Researcher: The target is a CTLH domain-containing protein, with this sequence: MSATVSTPAGITPSSRDWEKKVDDVRPSKSDMNTIVMNYLIIGGYPSAAMKFAQEAGLESQIDLTSIEKRNQICTSIHHGDIKTAIERINDFEPELLEMHPRLHFALLRLQLIELVRRSMVDNDIGPALTFAQDYLAPRAPQYPEFLKDLEHTMALLCFPPDQLSPPLAKLLDPDMRKQVATMVNQTILESQEVFSEAKIKSLVKLRAWVEAKAAQSESERLRSIPHMDLGLVSPKGEFPEPSQ

The starting minibinder is: DDDDDDEREKRFEKLQKLFEQFAKIHEKFQEEIKKIKGSGGSDKETIKDIEDLKREYREALSEIYEKFFVR

Structure prediction before any mutation:
Amino acid sequence: MSATVSTPAGITPSSRDWEKKVDDVRPSKSDMNTIVMNYLIIGGYPSAAMKFAQEAGLESQIDLTSIEKRNQICTSIHHGDIKTAIERINDFEPELLEMHPRLHFALLRLQLIELVRRSMVDNDIGPALTFAQDYLAPRAPQYPEFLKDLEHTMALLCFPPDQLSPPLAKLLDPDMRKQVATMVNQTILESQEVFSEAKIKSLVKLRAWVEAKAAQSESERLRSIPHMDLGLVSPKGEFPEPSQ
Amino acid sequence: DDDDDDEREKRFEKLQKLFEQFAKIHEKFQEEIKKIKGSGGSDKETIKDIEDLKREYREALSEIYEKFFVR
């Protein structure tokens, strides 16, 4: 006598077919661990990633030095120390900026903005002007947006901060550092192929399994299972914010 | 295409002229700052003279920028 009592009446073929269908789409514990570790790596949580890897037996899959170097690069950008950030990028991934000229220009433009901030304090536009001429101008013809961005940034030298139009004033917003840091982080992760297509397929399998389970439960008046992602961050903000 | 390249080259030439003119104005500004600091005026007069010079300096920069890019 089979112990099929937990299977509701009205399930079509045998419960074995249902169990096989569920098993076919269910991600393994290894798949789940990999998804969690990649989330911690992408989010820049090196201590949590290391601790999780130790607990899950995945130390061989984590390059803690690589995570820490990437974090140091982003921290330098957040502090406005763009020269140090570029040096660290070149030490870490020597060809990254050459292969990504738009990222390189964004970093150089951010450095120009930092020099403009300094010129507002010491009343000396010389360093900003020389930097723009030596480092941005030679690259500006490469893409149409580079010239436009450089022209727009040069306007900051001409007008006092209280007379800047909203688009120009936004260039001085510290959020510019965050935007560039995010670009750098994403570019490094893409060059290292941190997410593989197989990990993405594991997420698809999990979602399909949850949806199949919910469809079965609806015919039995069970509580509907929410549509769930495995906590992959979305702009929607379902992931708890860090404290502050 | 050829039209996009010509337009981009003209904008780049304007940018190079902008750099040249900003450099000249910056040199003048630095010279005038030295004159004001060397004149032996009171601290209050020196601060006022520097603030007036900054205003003229920004006006000169903005006129050049607007000539080439805003209008």
């Amino acid at each position: 006598m089979s112990a099929t009592v937990s299977t509701p009446a009205g399930i079509t073929p045998s419960s074995r077919d249902w169990e096989k269908k569920v098993d076919d789409v269910r991600p393994s514990k290894s798949d789940m661990n990999t998804i969690v570790m990649n989330y911690l790596i992408i989010g820049g949580y090196p201590s949590a990633a290391m601790k999780f890897a130790q607990e899950a037996g995945l130390e061989s899959q984590i390059d803690l030095t690589s995570i820490e170097k990437r974090n140091q690069i982003c921290t330098s950008i957040h502090h406005g120390d763009i020269k140090t950030a570029i040096e660290r990028i070149n030490d870490f991934e020597p060809e990254l900026l050459e292969m990504h000229p738009r990222l390189h220009f964004a970093l150089l433009r951010l450095q120009l903005i930092e020099l403009v901030r300094r010129s507002m304090v010491d009343n000396d536009i010389g360093p900003a002007l020389t930097f723009a001429q030596d480092y941005l101008a030679p690259r500006a013809p490469q893409y149409p947006e580079f010239l436009k961005d450089l022209e727009h940034t040069m306007a900051l030298l001409c007008f006092p901060p209280d007379q800047l139009s909203p688009p120009l004033a936004k260039l001085l917003d510290p959020d510019m550092r965050k935007q560039v840091a995010t670009m750098v982080n994403q570019t490094i992760l893409e060059s290292q192929e941190v997410f593989s297509e197989a990990k993405i397929k594991s997420l698809v399998k999990l979602r399909a399994w949850v949806e199949a389970k919910a469809a079965q439960s609806e015919s039995e008046r069970l509580r509907s299972i929410p549509h769930m992602d495995l906590g992959l961050v979305s702009p929607k903000g379902e992931f708890p914010e860090p404290s502050q | 295409d050829d039209d996009d390249d010509d337009e981009r080259e003209k904008r780049f030439e304007k940018l190079q002229k902008l750099f040249e003119q900003f450099a000249k104005i910056h040199e003048k500004f630095q010279e005038e700052i030295k004159k004001i600091k060397g004149s032996g005026g009171s601290d209050k007069e020196t601060i006022k003279d520097i603030e007036d010079l900054k205003r003229e300096y920004r006006e000169a920069l903005s006129e050049i920028y607007e000539k080439f890019f805003v209008r």

Modeller: All structures and outcomes here are computed predictions, and none has been checked by experiment.

Researcher: What happens with Phe22Glu/Ala23Val/Arg58Ala?

Modeller: This variant underperforms badly in silico, with no reliable placement on the target. In the starting binder, Phe22 on helix 1 rests against target Leu129, Met154 and Cys158, Ala23 grazes target Leu129, and Arg58 on helix 2 meets target Pro160. Burying a charged glutamate among hydrophobic side chains is a likely cost, though the mutations are not separated.

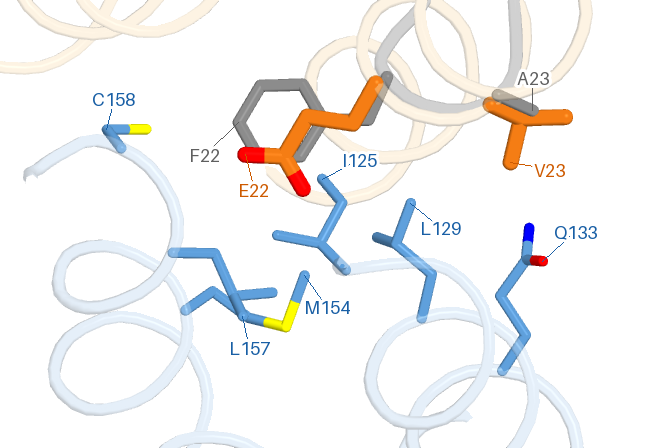
Phe22Glu and Ala23Val near target Leu129, Met154 and Cys158, with old side chains gray, new ones orange and target residues blue. These views use one predicted model apiece and draw its polar contacts as dashes; the text counts only contacts that most of the models share.

Researcher: How about Ser62Ala/Phe69Leu, both on helix 2?

Modeller: The pair is predicted to be harmless but no better, so the starting design stays. Binder Ala62 touches target Phe159 as the serine does, suggesting that the hydroxyl is dispensable. Leu69 gives up the phenylalanine's contact with target Glu151.

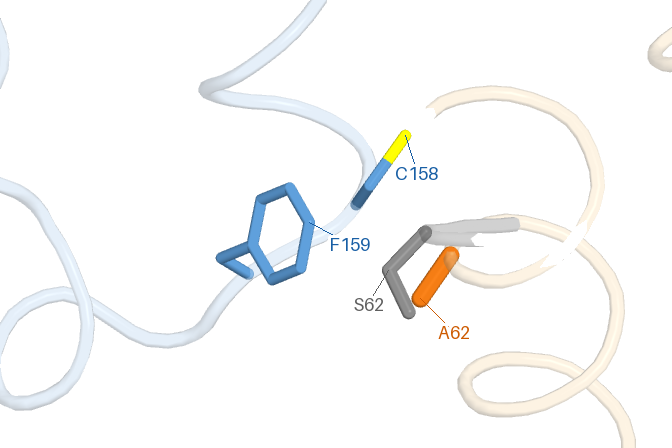
Ser62Ala beside target Cys158 and Phe159.

Researcher: And Arg8Trp/His26Ile/Glu66Thr?

Modeller: That is predicted to diminish binding sharply, leaving no trustworthy complex. Originally, binder Arg8 touches target Pro144, Glu66 brushes target Phe159, and His26 on helix 1 lies along target Asp124, Ile125 and Gly126, hydrogen-bonding to the aspartate. Isoleucine cannot make that bond, but the bulky tryptophan or the helix-disfavoring threonine could also be responsible.

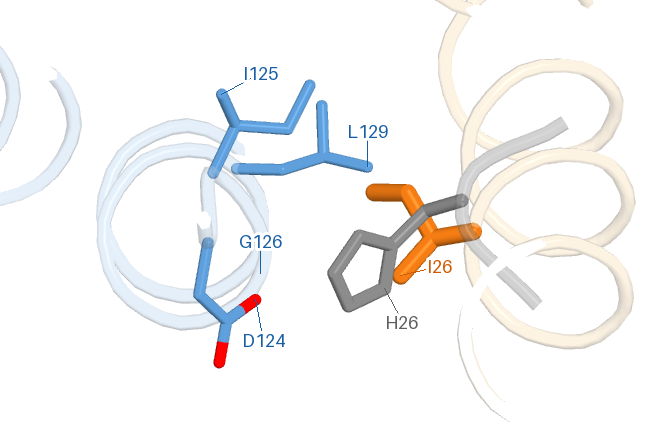
His26Ile beside target Asp124, Ile125 and Gly126.

Researcher: What does Leu61Arg do?

Modeller: It outperforms the starting design in silico and becomes the running best. From helix 2, the leucine simply packs against target Cys158. Arginine keeps that contact and adds a hydrogen bond to the backbone of target Leu157. Its long stem can pack while its tip donates to a carbonyl near the end of a target helix, which plausibly explains the gain. This comes even though binder His26 loses its bond to target Asp124.

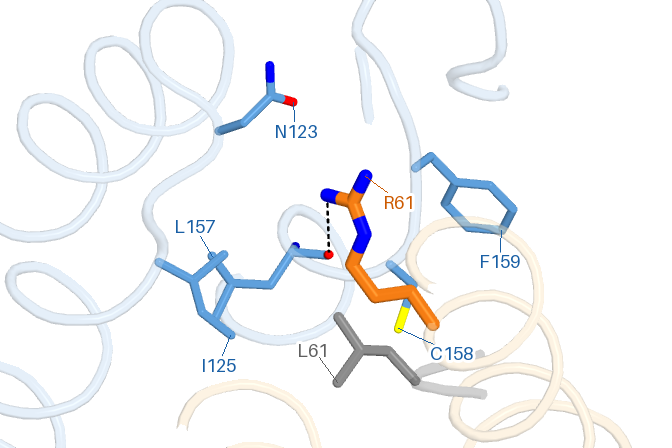
Leu61Arg near target Ile125, Leu157 and Cys158.

Researcher: With Arg61 in place, what about Arg11Lys/Phe12Thr?

Modeller: In silico it draws level with the running best and is not kept. Both helix 1 residues pull back: position 11 loses its salt bridge to target Glu151, and position 12 loses most of its packing on target Ala140, Pro141 and Leu147. Binder Lys14 picks up a salt bridge to that glutamate, which may compensate.

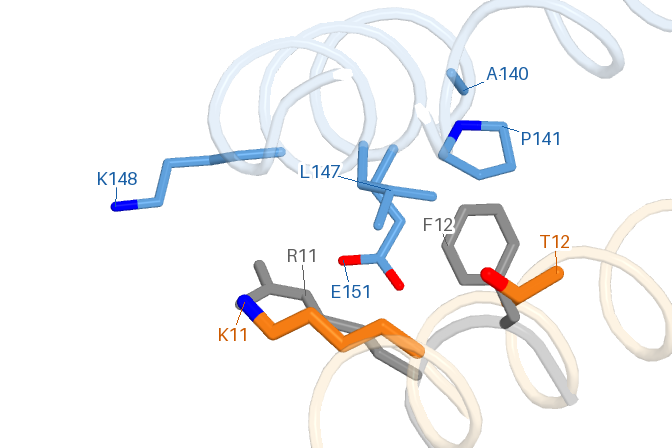
Arg11Lys and Phe12Thr near target Pro141, Leu147 and Glu151.

Researcher: What comes of Ala23Phe/His26Glu?

Modeller: Together they are predicted to boost binding, and both carry forward. Phe23 reaches from helix 1 to target Leu129 and Gln133, which alanine is too short to cover. Glu26 keeps the histidine's packing on target Ile125 and Gly126 and accepts a hydrogen bond from the Gly126 backbone, despite the like charge of target Asp124 nearby. Binder Gln30 and Tyr57 also gain hydrogen bonds in this region. The credit cannot be assigned to either mutation from this variant.

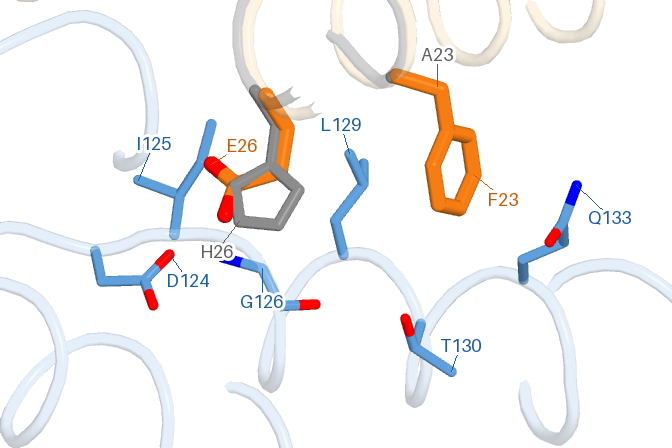
His26Glu and Ala23Phe near target Asp124, Gly126, Leu129 and Gln133.

Researcher: How does Phe12Leu/Leu15Ala/Phe19Val compare?

Modeller: It underperforms the running best in silico. On helix 1, Leu12 still meets target Pro141, but Ala15 trades target Leu147 and Leu150 for Ala137. Phe19 spans target Leu129, Ala132, Gln133, Ala137, Leu150 and Met154, whereas valine reaches only Gln133. The smaller side chains probably leave this largely hydrophobic surface underfilled.

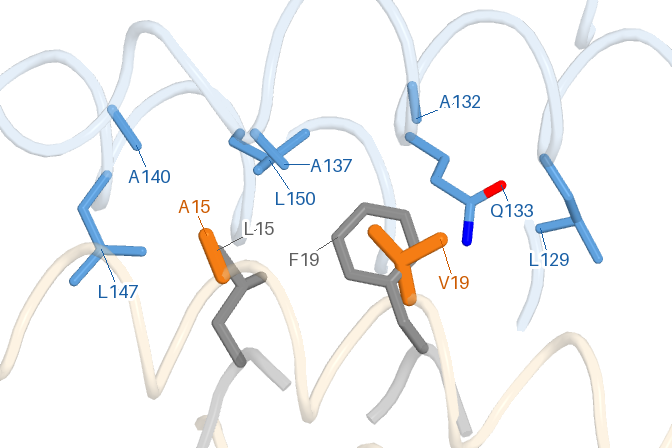
Phe19Val and Leu15Ala near target Leu129, Gln133, Leu147 and Leu150.

Researcher: And Tyr57Trp/Arg58Phe/Tyr65Asp, on helix 2?

Modeller: The combination is predicted to be harmful. Trp57 loses the tyrosine's packing on target Asn123 and its hydrogen bond to the target Ile125 backbone. Asp65 loses target Ala155 and puts a charge against target Cys158 and Phe159. These costs seem to outweigh the wider contact that Phe58 makes with target Cys158, Phe159 and Pro160.

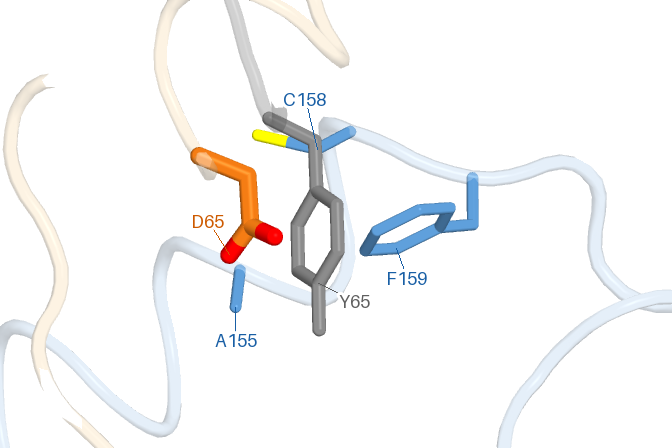
Tyr65Asp beside target Ala155, Cys158 and Phe159.

Researcher: What about Phe12Tyr/Phe68Gln/Phe69Leu?

Modeller: This set is predicted to be helpful and becomes the running best. Tyr12 keeps the ring against target Pro141 and adds packing and a backbone hydrogen bond at target Ala137. On helix 2, position 68 makes no lasting target contact either way, and Leu69 keeps target Glu151 but loses Ala155. The new hydroxyl is an appealing explanation, especially as Phe69Leu appears in an earlier neutral variant, but Phe12Tyr is not isolated.

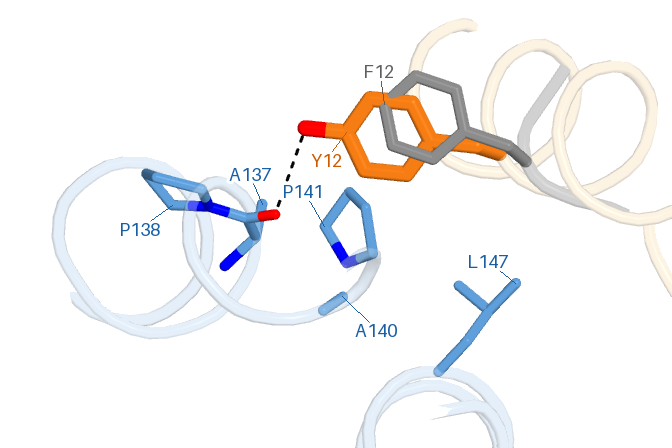
Phe12Tyr near target Ala137 and Pro141.

Researcher: On that background, what does Phe23Leu do?

Modeller: It is predicted to be harmless, with no gain, so Phe23 stays. The binder's ring covers target Leu129, Thr130 and Gln133, while leucine touches only Leu129. The extra coverage apparently counts for little.

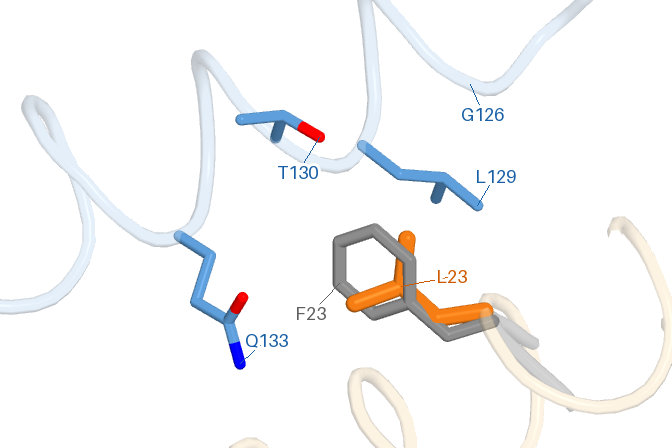
Phe23Leu near target Leu129, Thr130 and Gln133.

Researcher: And Arg58Lys/Leu69Trp?

Modeller: Binding is predicted to diminish. Binder Lys58 touches target Cys158, Phe159 and Pro160 just as arginine does, and Trp69 even adds a hydrogen bond to target Glu151. However, binder Tyr65 loses its packing on target Glu151 and Met154, and Phe22 loses target Leu157. The large indole may shift helix 2, but the contacts give no firm explanation.

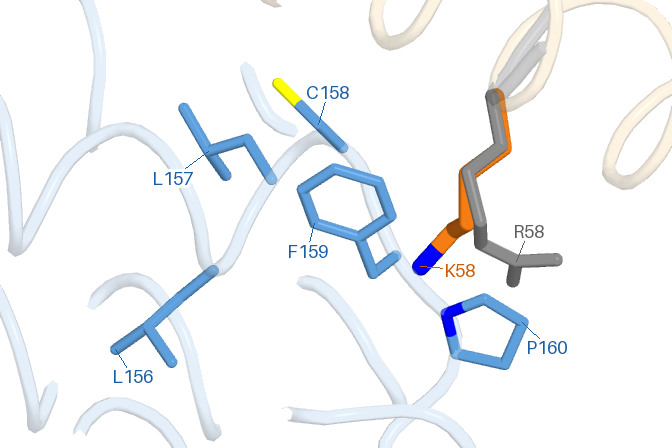
Arg58Lys beside target Cys158, Phe159 and Pro160.

Researcher: How does Phe23Thr fare?

Modeller: It matches the running best in silico without replacing it. Threonine only skims target Leu129 and Gln133, so binder position 23 looks tolerant. That hints that Glu26 matters more in the earlier paired gain, though His26Glu alone is not examined.

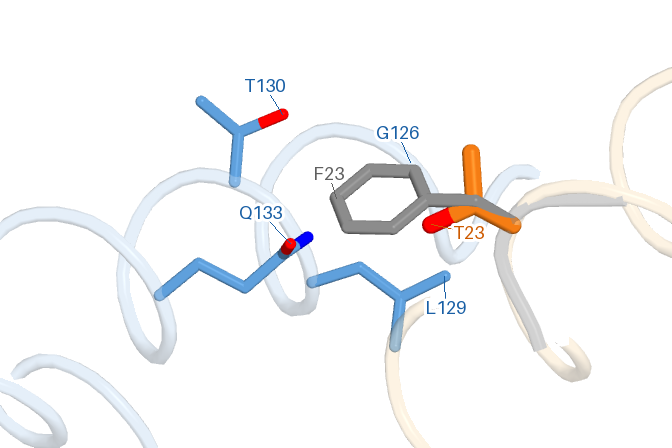
Phe23Thr near target Leu129, Thr130 and Gln133.

Researcher: What happens with Phe22Pro/Arg61Ala?

Modeller: It is predicted to be severely harmful, and no dependable binding mode emerges. In the running best, Phe22 sits against target Leu129, Met154, Leu157 and Cys158, while Arg61 packs on target Ile125 and bonds to the Leu157 backbone. Both side chains are lost, and proline probably distorts helix 1 as well.

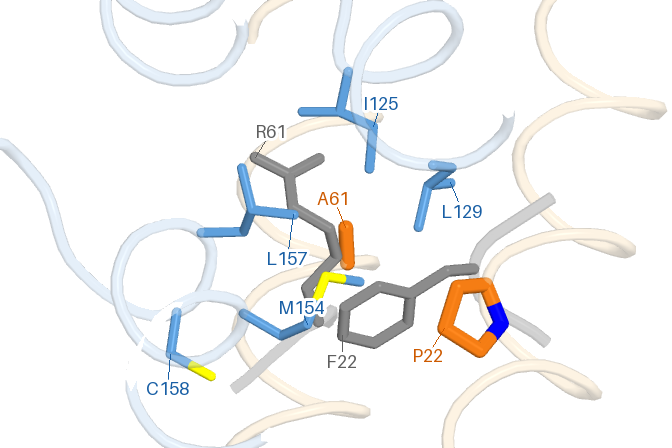
Phe22Pro and Arg61Ala near target Ile125, Met154, Leu157 and Cys158.

Researcher: And Phe19Tyr/Gln30Arg/Arg61Ser?

Modeller: This underperforms by a wide margin in silico, and its position on the target is uncertain. Serine is too short to replace binder Arg61. Gln30Arg alters a helix 1 residue that bonds to the target Asn123 backbone and touches target Asp124, and Tyr19 brings a hydroxyl to the site at target Ala132, Gln133 and Met154. Any of these could contribute.

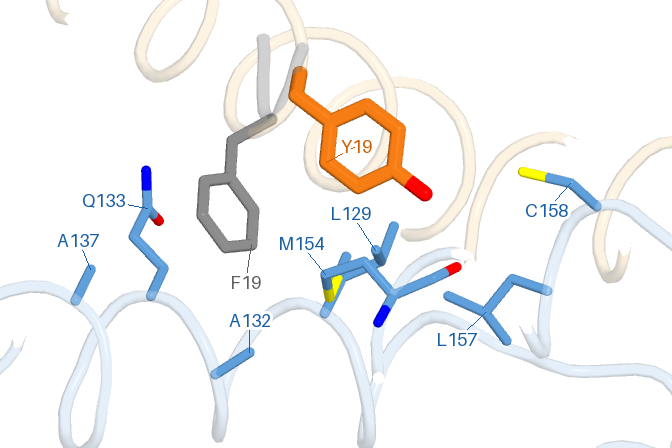
Phe19Tyr, laid onto the earlier design's pose, near target Ala132, Gln133 and Met154.

Researcher: What about Arg61Asn by itself?

Modeller: That mutation is predicted to diminish binding. Binder Asn61 touches target Cys158 but loses both the packing on target Ile125 and the bond to the Leu157 backbone. Asparagine can donate hydrogen bonds too, so reach, and perhaps charge, seems to set arginine apart.

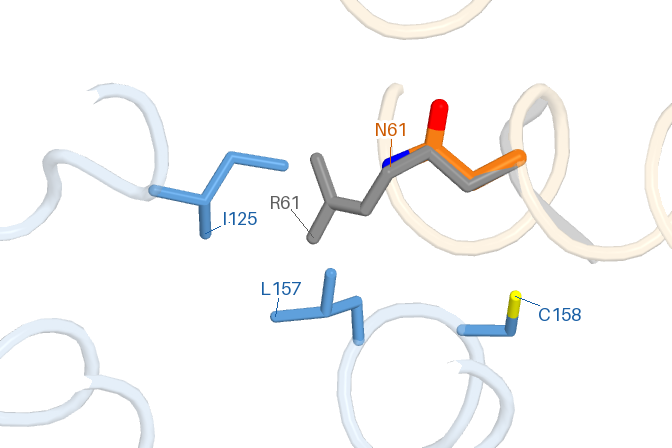
Arg61Asn near target Ile125, Leu157 and Cys158.

Researcher: How does Glu26Asp/Arg58Leu/Arg61Ile compare?

Modeller: It heavily underperforms in silico. Binder Asp26 remains near target Asp124, with its backbone bond going to target Gly126 instead of Ile125. Leu58 retains only target Pro160, and Ile61 meets target Cys158 without arginine's hydrogen bond. Binder Tyr65 also loses packing on target Glu151 and Met154. Losing Arg61 probably contributes, and the other mutations may add to the cost.

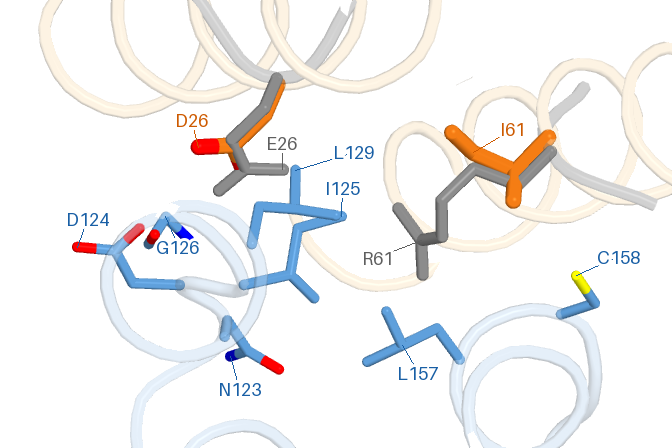
Glu26Asp and Arg61Ile near target Asp124, Ile125, Gly126 and Cys158.

Researcher: And Phe19Tyr/Arg61Tyr?

Modeller: The pair is predicted to be very harmful. Binder Tyr19 keeps the phenylalanine's contacts with target Ala132, Gln133 and Met154, and Tyr61 packs on target Ile125 and Cys158. But the bond to the target Leu157 backbone is gone, and binder Tyr65 again slips off target Glu151 and Met154. Burying the Tyr19 hydroxyl may be costly, but both variants containing it also lack Arg61, so its share is unknown.

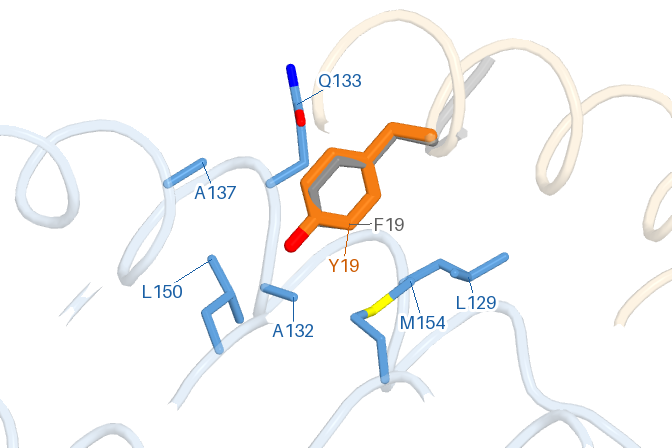
Phe19Tyr near target Ala132, Gln133 and Met154.

Researcher: What does Phe19Met do?

Modeller: It is predicted to be harmless, though no improvement, and Phe19 stays. Methionine holds target Ala132 and Gln133 but loses Met154, while binder Tyr12 gains target Leu147. A long, flexible hydrophobic side chain can apparently stand in for the ring.

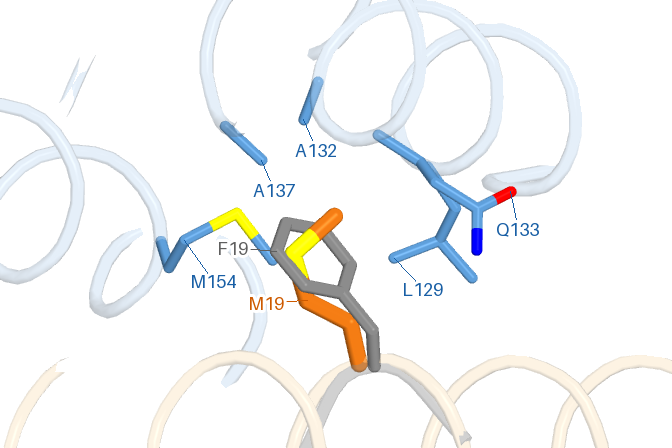
Phe19Met near target Ala132, Gln133 and Met154.

Researcher: Which design is best overall?

Modeller: The one carrying Phe12Tyr/Ala23Phe/His26Glu/Leu61Arg/Phe68Gln/Phe69Leu. It far outperforms the start in silico, with a confidently predicted interface. Its sequence is: DDDDDDEREKRYEKLQKLFEQFFKIEEKFQEEIKKIKGSGGSDKETIKDIEDLKREYREARSEIYEKQLVR

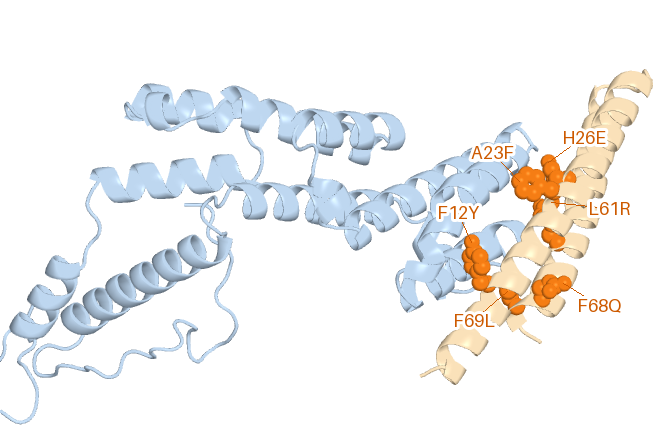
The final complex, with the target pale blue, the binder pale orange and side chains that differ from the start as orange spheres.

Researcher: So what does this target want from a binder?

Modeller: The predictions favor a hydrophobic center surrounded by hydrogen bonds to the target's backbone. Binder Leu15, Phe19, Phe22 and Tyr65 cover the surface around target Leu129, Ala132, Leu150, Met154 and Cys158, with methionine also acceptable at 19.

The clearest preference is for arginine at binder position 61, long enough to pack on target Ile125 and bond to the Leu157 backbone. Binder Tyr12, bonding to target Ala137, and Glu26, bonding at target Ile125 or Gly126, follow the same backbone-binding pattern, though their support comes from combined mutations. Binder position 23 is permissive, and positions 11, 12 and 62 accept some substitutions at little predicted cost.

The predictions argue against replacing Arg61. With less certainty, because the mutations come in groups, they also disfavor shrinking binder positions 15 and 19 together, acidic residues at 22 or 65, proline at 22 and tryptophan at 57 or 69.